Biochemist: The target is a histidine kinase from Flavobacteriaceae: MFSIFQELTTNTLKYAKANTIDIQLDVLNECLFFVYEDDGIGFDLSMITLGIGLTNIKNRVENYNGILHIDSKPNRGTNINIEIPLKA

The starting nanobody, numbered sequentially, is: QVQLQESGGGLVQAGGSLRLSCAVSGIIDDISYAYWYRQAPGKQRELVAIILSHGSTHYADSAKGRFTISRDNTKNTVYLQMDNLKPEDTAVYYCNARVRGRQYWGQGTQVTVSS

Computed backbone of the complex, before any changes:
Amino acid sequence: MFSIFQELTTNTLKYAKANTIDIQLDVLNECLFFVYEDDGIGFDLSMITLGIGLTNIKNRVENYNGILHIDSKPNRGTNINIEIPLKA
Amino acid sequence: QVQLQESGGGLVQAGGSLRLSCAVSGIIDDISYAYWYRQAPGKQRELVAIILSHGSTHYADSAKGRFTISRDNTKNTVYLQMDNLKPEDTAVYYCNARVRGRQYWGQGTQVTVSS
């Protein structure tokens, strides 16, 4: 589970060119929340196919019955949310 | 300078309602994520509600069905609507707002629920 957060963070940081990065991991109501936000260069999700790394991370999150959300726009940074239920 | 100020706390009878506000001044970007925490005397601070960048909301079991977190980026403000308040909701409530990779905290607002 934590390797997903590490890989996502590492891959995002490689390309972000960010000055400020915020990462938060919380548990609320037996659900795990991972939040990442940066002020980097971002990218246009409508024009970019998910790379093999992001596709693999999405599939691994879904195997935990979780949800991955990515919001990024050019010059507006990147926001990433992962929600994983801890109950079966 | 960026400042976060909570307001809307006070004394209310059990069963009553309060709306807390968390206003962030001095920003040019939107509030992306926000959290409400509370801390009762002698207890650890606890996470009560989350609003995510896409507007998804999540609540602690103790707040579910009674509290509603919302965000209005035209006012750079996050709200916590608190209904059917109980004495165990008595605490200092803290807002934590995220703006383009930075976190901001306020000093908190006291909520006291009398029986």

Structural biologist: All structures and binding outcomes here are computed predictions rather than measurements.

Biochemist: The first candidate is R98Y, in CDR3. Arg98 forms a salt bridge with the target's Asp22 and a hydrogen bond with its Gln24. True or false: the mutation strengthens predicted binding.

Structural biologist: False; predicted binding weakens, so the starting nanobody remains our template. Tyrosine still touches both residues and bonds to Gln24, but probably offers nothing to replace the salt bridge.

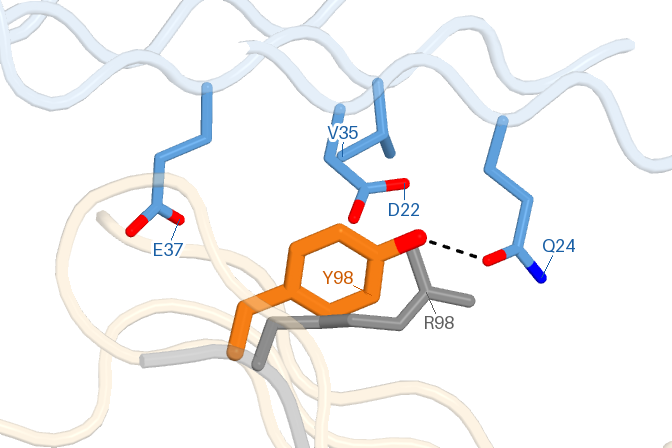
R98Y near the target's Asp22 and Gln24, with the old side chain gray, the new one orange and target residues blue. Throughout, dashed lines are the polar contacts of just the one model drawn; the text goes by what most predictions agree on, which may be fewer bonds.

Biochemist: In CDR1, Tyr35 only grazes the target's Gln24, Asp26 and Val35. Any binding penalty from Y35W?

Structural biologist: None predicted, and no bonus either. Tryptophan hydrogen-bonds to Asp26 and rests against Val35, yet these contacts bring no net gain. The template stays.

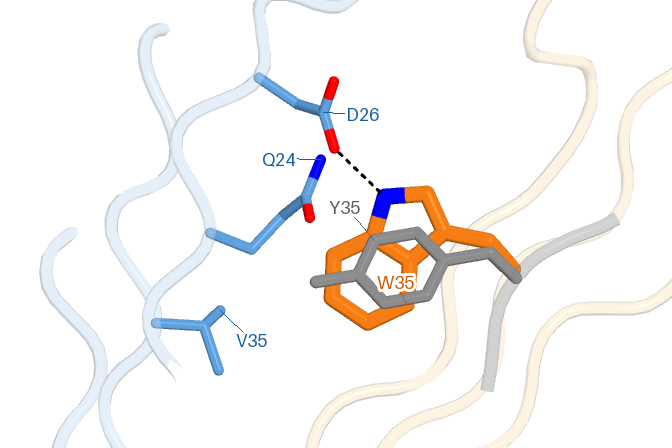
Y35W beside the target's Gln24, Asp26 and Val35.

Biochemist: Would you expect R98H, replacing that arginine against the target's Asp22 and Gln24, to loosen the hold?

Structural biologist: No, the model tightens it, and this becomes the template. Histidine hydrogen-bonds to Asp22. The binder's Tyr33 shifts from the target's Asn81 to Asp22, and Ser53 gains a bond to the target's Asn79. A compact polar residue may let its neighbors settle better.

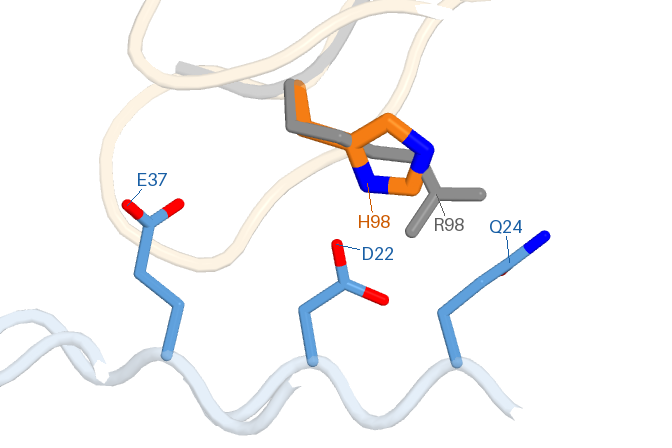
R98H near the target's Asp22, Gln24 and Glu37.

Biochemist: Next come I50D, S53T and R102Q. Ile50 lies against the target's Leu28 and Phe33, Ser53 bonds to its Asn79 and Asn81, and Arg102 touches its Thr20. Weaker than the template, or stronger?

Structural biologist: Far weaker, by prediction. The complex cannot be modeled reliably, so the new contacts are unknown. Putting a charge against a hydrophobic patch is a plausible cause, though untested alone.

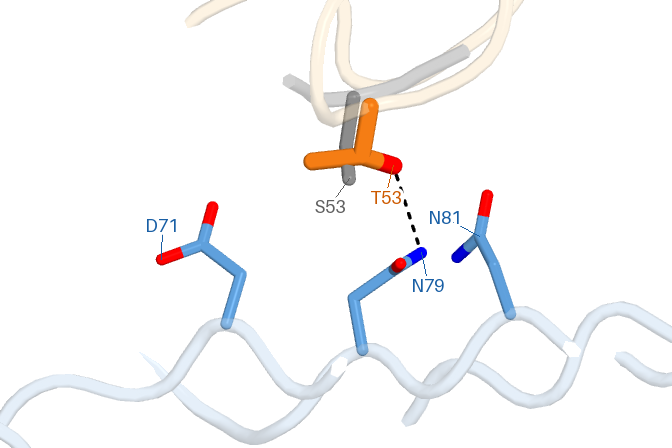
S53T with the target's Asp71, Asn79 and Asn81.

Biochemist: Tyr33 and His98 bond to the target's Asp22, and Tyr33 also covers its Val35 and Glu37. Arg100 reaches its Asp39, Asn75 and Arg76. True or false: Y33K, H98L and R100I together strengthen predicted binding.

Structural biologist: False; it falls sharply in the model. Lysine keeps only Val35, leucine makes glancing contacts, and isoleucine cannot bond to the backbone of Asp39 and Asn75. Losing these polar links together is probably costly.

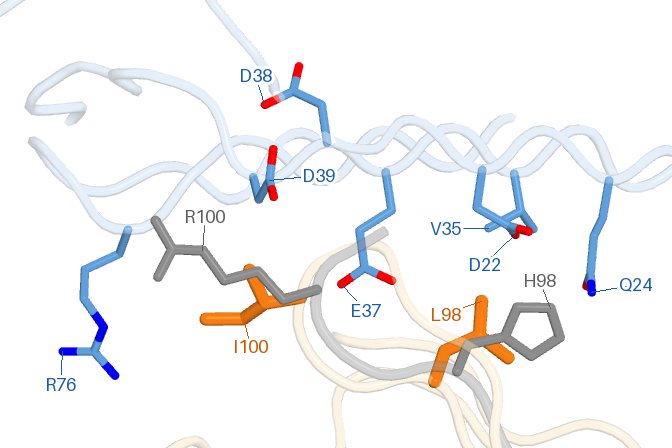
R100I and H98L near the target's Asp22, Glu37, Asp39 and Arg76.

Biochemist: Ser56, in CDR2, just brushes the target's Glu83. Any penalty from S56E?

Structural biologist: No predicted penalty or bonus, so we leave it out. The two negative charges sit close, but solvent may screen them at this peripheral spot.

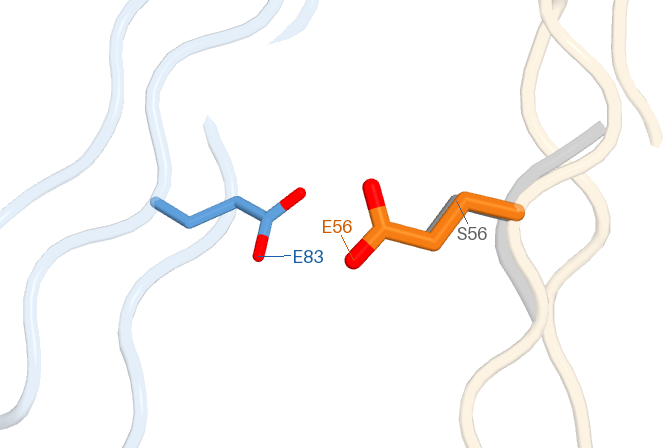
S56E beside the target's Glu83.

Biochemist: Asp30 has no stable contact, Tyr33 meets the target's Asp22, Val35 and Glu37, and the backbone of Tyr59 bonds to its Asn29. Would you expect D30I, Y33F and Y59V to loosen the hold?

Structural biologist: No, the predicted hold tightens, and all three enter the template. Ile30 makes no lasting contact, phenylalanine keeps the packing but loses the Asp22 bond, and valine preserves the backbone bond. These contacts don't explain the gain.

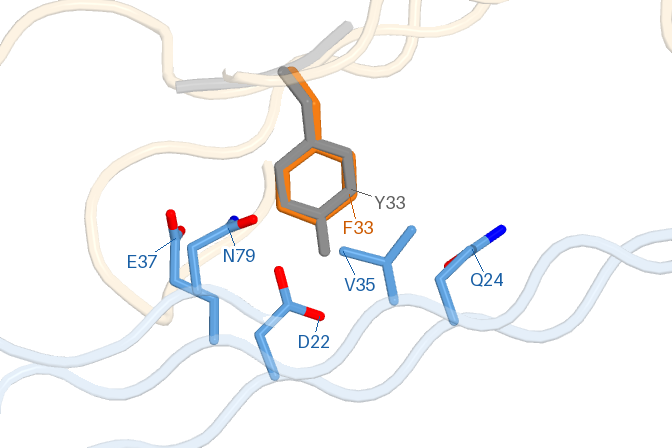
Y33F near the target's Asp22, Val35 and Glu37.

Biochemist: Now F33N and V59T, changing the ring against the target's Val35 and Glu37 and the residue bonded to its Asn29. Weaker or stronger?

Structural biologist: Stronger, the model suggests, and both are carried forward. Asn33 hydrogen-bonds to the target's Asn79 and Asn81, while Thr59 keeps the backbone bond. The binder's Asn96 and His98 gain bonds to the target's Gln24, and His58 to its Glu83. Amides both donate and accept hydrogen bonds, which may suit this polar surface, though neither mutation is isolated.

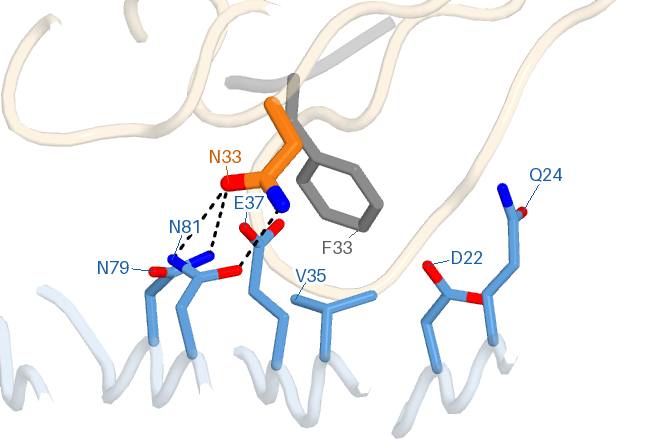
F33N near the target's Val35, Glu37, Asn79 and Asn81.

Biochemist: Ser32 and the backbone of Gly101 bond to the target's Glu37, while Leu52 lies against its Asn81 and Glu83. True or false: S32N, L52S and G101H improve predicted binding.

Structural biologist: False; it is predicted to be much weaker. Asn32 and Ser52 hardly reach the target, and His101 leans on its Asp38 and Asp39. Positions 32, 100 and 101 all lose their Glu37 bonds, which, with the lost leucine packing, may explain the drop.

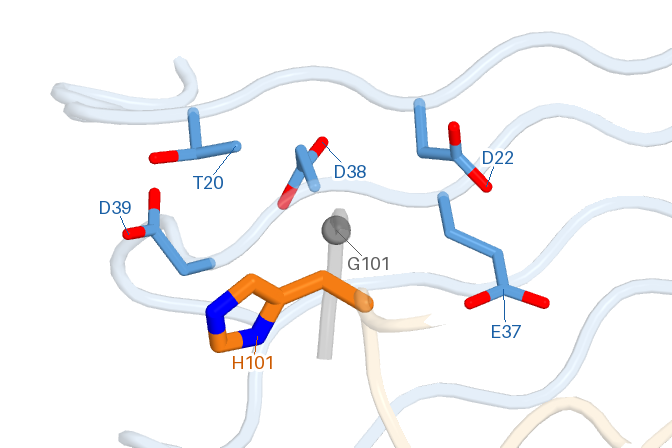
G101H near the target's Glu37, Asp38 and Asp39.

Biochemist: His58 contacts the target's Phe33 and Glu83, Gly101 its Glu37, and Arg102 its Thr20. Any penalty from H58I, G101R and R102Y?

Structural biologist: Yes, a predicted penalty. Arg101 gains a salt bridge to the target's Asp39, and Ile58 meets its Leu28 and Phe33. But the Glu83 bond and the backbone bonds to Glu37 disappear, and Tyr102 leaves Thr20. Those losses apparently outweigh the gains.

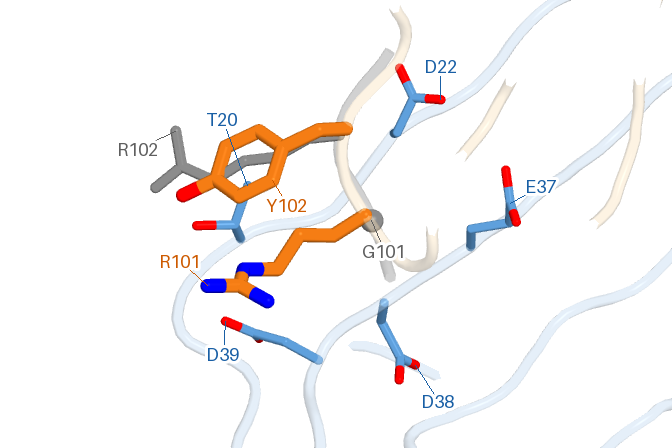
G101R and R102Y near the target's Thr20, Glu37 and Asp39.

Biochemist: Ile50 covers the target's Leu28 and Phe33, Leu52 touches its Asn81 and Glu83, and Asn96 bonds to its Gln24. Would you expect I50F, L52M and N96S to loosen the hold?

Structural biologist: Yes, it loosens in the model. Phe50 keeps the same partners, Met52 trades Glu83 for Phe33, and Ser96 loses contact. The binder's Tyr37, Ser53 and His58 also lose hydrogen bonds, perhaps because the fit shifts.

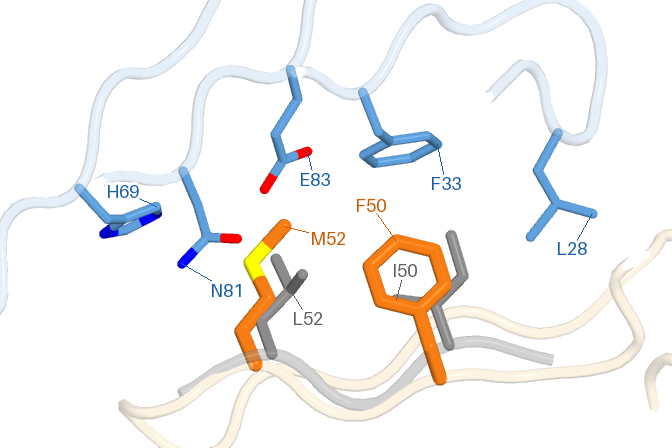
L52M and I50F near the target's Leu28, Phe33, Asn81 and Glu83.

Biochemist: Ser53 bonds to the target's Asn79 and Asn81, His54 to its His69, and His98 to its Asp22 and Gln24. Would S53I, H54D and H98R bind weaker or stronger?

Structural biologist: Weaker, the prediction says. Arginine restores the Asp22 salt bridge, but Ile53 merely touches the target's Asp71, and Asp54 meets His69 without a hydrogen bond. Those missing bonds may contribute, and histidine has already outperformed arginine at 98.

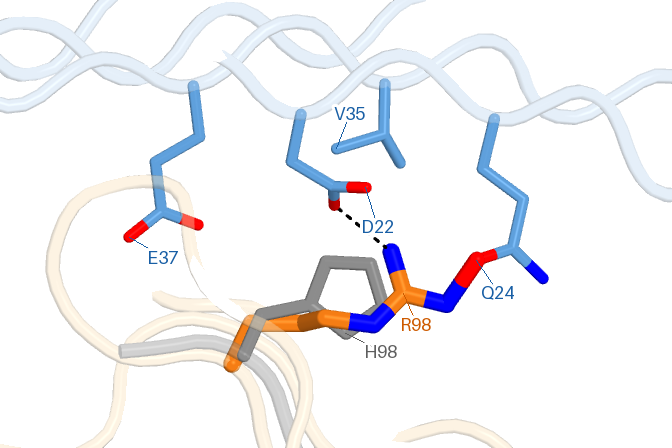
H98R near the target's Asp22 and Gln24.

Biochemist: Tyr35 now rests against the target's Gln24. True or false: Y35F strengthens predicted binding.

Structural biologist: False; modeled binding weakens. The ring keeps its contact, but His98 loses its bond to the target's Asp22, and Arg100 its bond to Asp39. A polar group, which tyrosine and tryptophan both carry, may indirectly support this network.

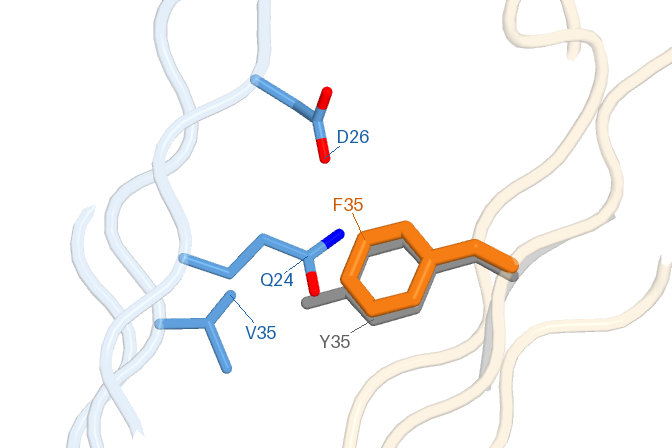
Y35F beside the target's Gln24, Asp26 and Val35.

Biochemist: His54 touches and hydrogen-bonds to the target's His69. Any penalty from H54Y?

Structural biologist: Neither penalty nor bonus is predicted, so histidine stays. Tyrosine lies against the target's His69 and Asn81 and bonds to its Glu83, apparently an even exchange.

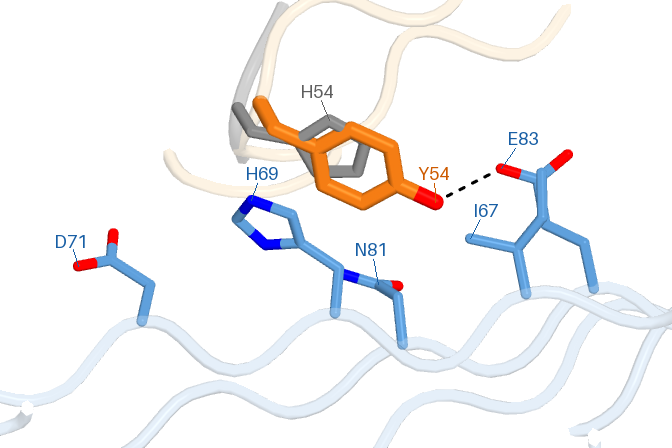
H54Y near the target's His69, Asn81 and Glu83.

Biochemist: Tyr35 touches the target's Gln24, and Arg100 reaches its Asp39, Asn75 and Arg76. Would you expect Y35W with R100T to loosen the hold?

Structural biologist: Yes, the computed hold loosens. Tryptophan again bonds to the target's Asp26, while threonine loses the hydrogen bonds to Asp39 and Asn75. Y35W alone is neutral on an earlier template, so arginine's lost reach is the likelier cause.

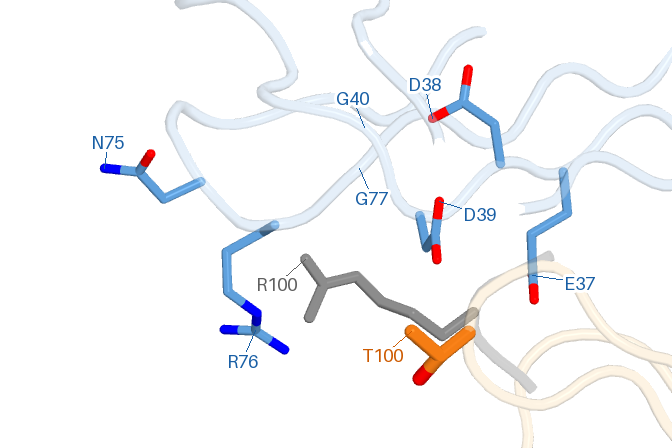
R100T near the target's Asp39, Asn75 and Arg76.

Biochemist: Gly101 bonds through its backbone to the target's Glu37. Would G101D bind weaker or stronger?

Structural biologist: Probably neither; the predictions are roughly equal, and glycine stays. Aspartate touches the target's Thr20, Asp38 and Asp39 despite the like charges. Positions 100 and 101 lose their Glu37 bonds, but His98 gains one, so that loss alone need not be costly.

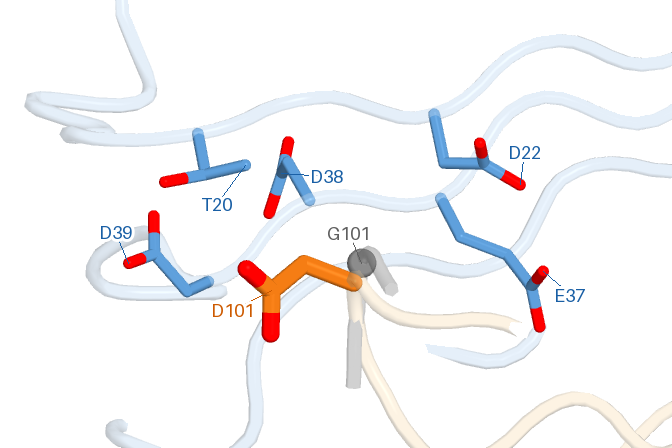
G101D near the target's Thr20, Asp38 and Asp39.

Biochemist: Ser32 and Gly101 bond to the target's Glu37, and Arg102 touches its Thr20. True or false: S32E, G101F and R102F strengthen predicted binding.

Structural biologist: False; predicted binding drops steeply. Glu32 puts a negative charge beside Glu37, Phe101 lies on the target's acidic stretch from 37 to 39, and Phe102 loses contact. Repulsion replacing a hydrogen bond plausibly contributes.

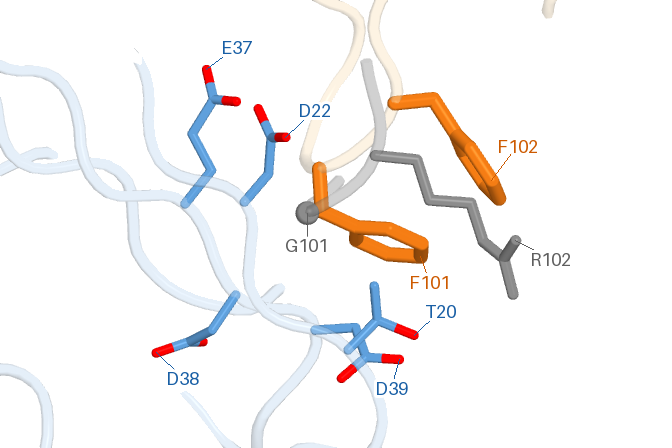
G101F and R102F near the target's Thr20, Glu37 and Asp39.

Biochemist: Which design comes out best?

Structural biologist: The template carrying D30I, Y33N, Y59T and R98H, which has a confidently modeled interface and is predicted to bind far better than the start: QVQLQESGGGLVQAGGSLRLSCAVSGIIDIISNAYWYRQAPGKQRELVAIILSHGSTHTADSAKGRFTISRDNTKNTVYLQMDNLKPEDTAVYYCNAHVRGRQYWGQGTQVTVSS

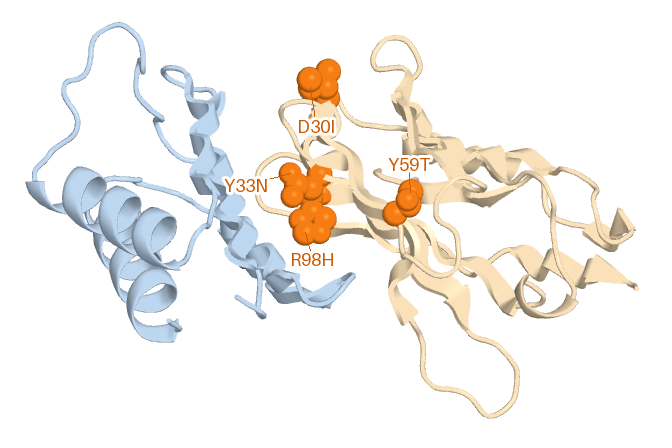
The final complex, with the target pale blue, the binder pale orange and the changed side chains as orange spheres.

Biochemist: What does this target want from a binder?

Structural biologist: The predictions favor compact polar side chains across its strands: His98 facing the target's Asp22 and Gln24, Asn96 also at Gln24, Asn33 and Ser53 at its Asn79 and Asn81, and Ser32 at its Glu37. Leu47 and Ile50 supply hydrophobic cover around the target's Leu28 and Phe33, flanked by Leu52 and His58. Arg100 provides the length to reach the target's loops, and position 35 prefers a ring with a polar group.

Positions 54, 56 and 101 tolerate some change, without predicted gain. The models argue against tyrosine at 98 and phenylalanine at 35. Less certainly, since these appear only in combinations, avoid acids at 32 or 50, a shorter residue at 100, and trading established hydrogen bonds for a salt bridge.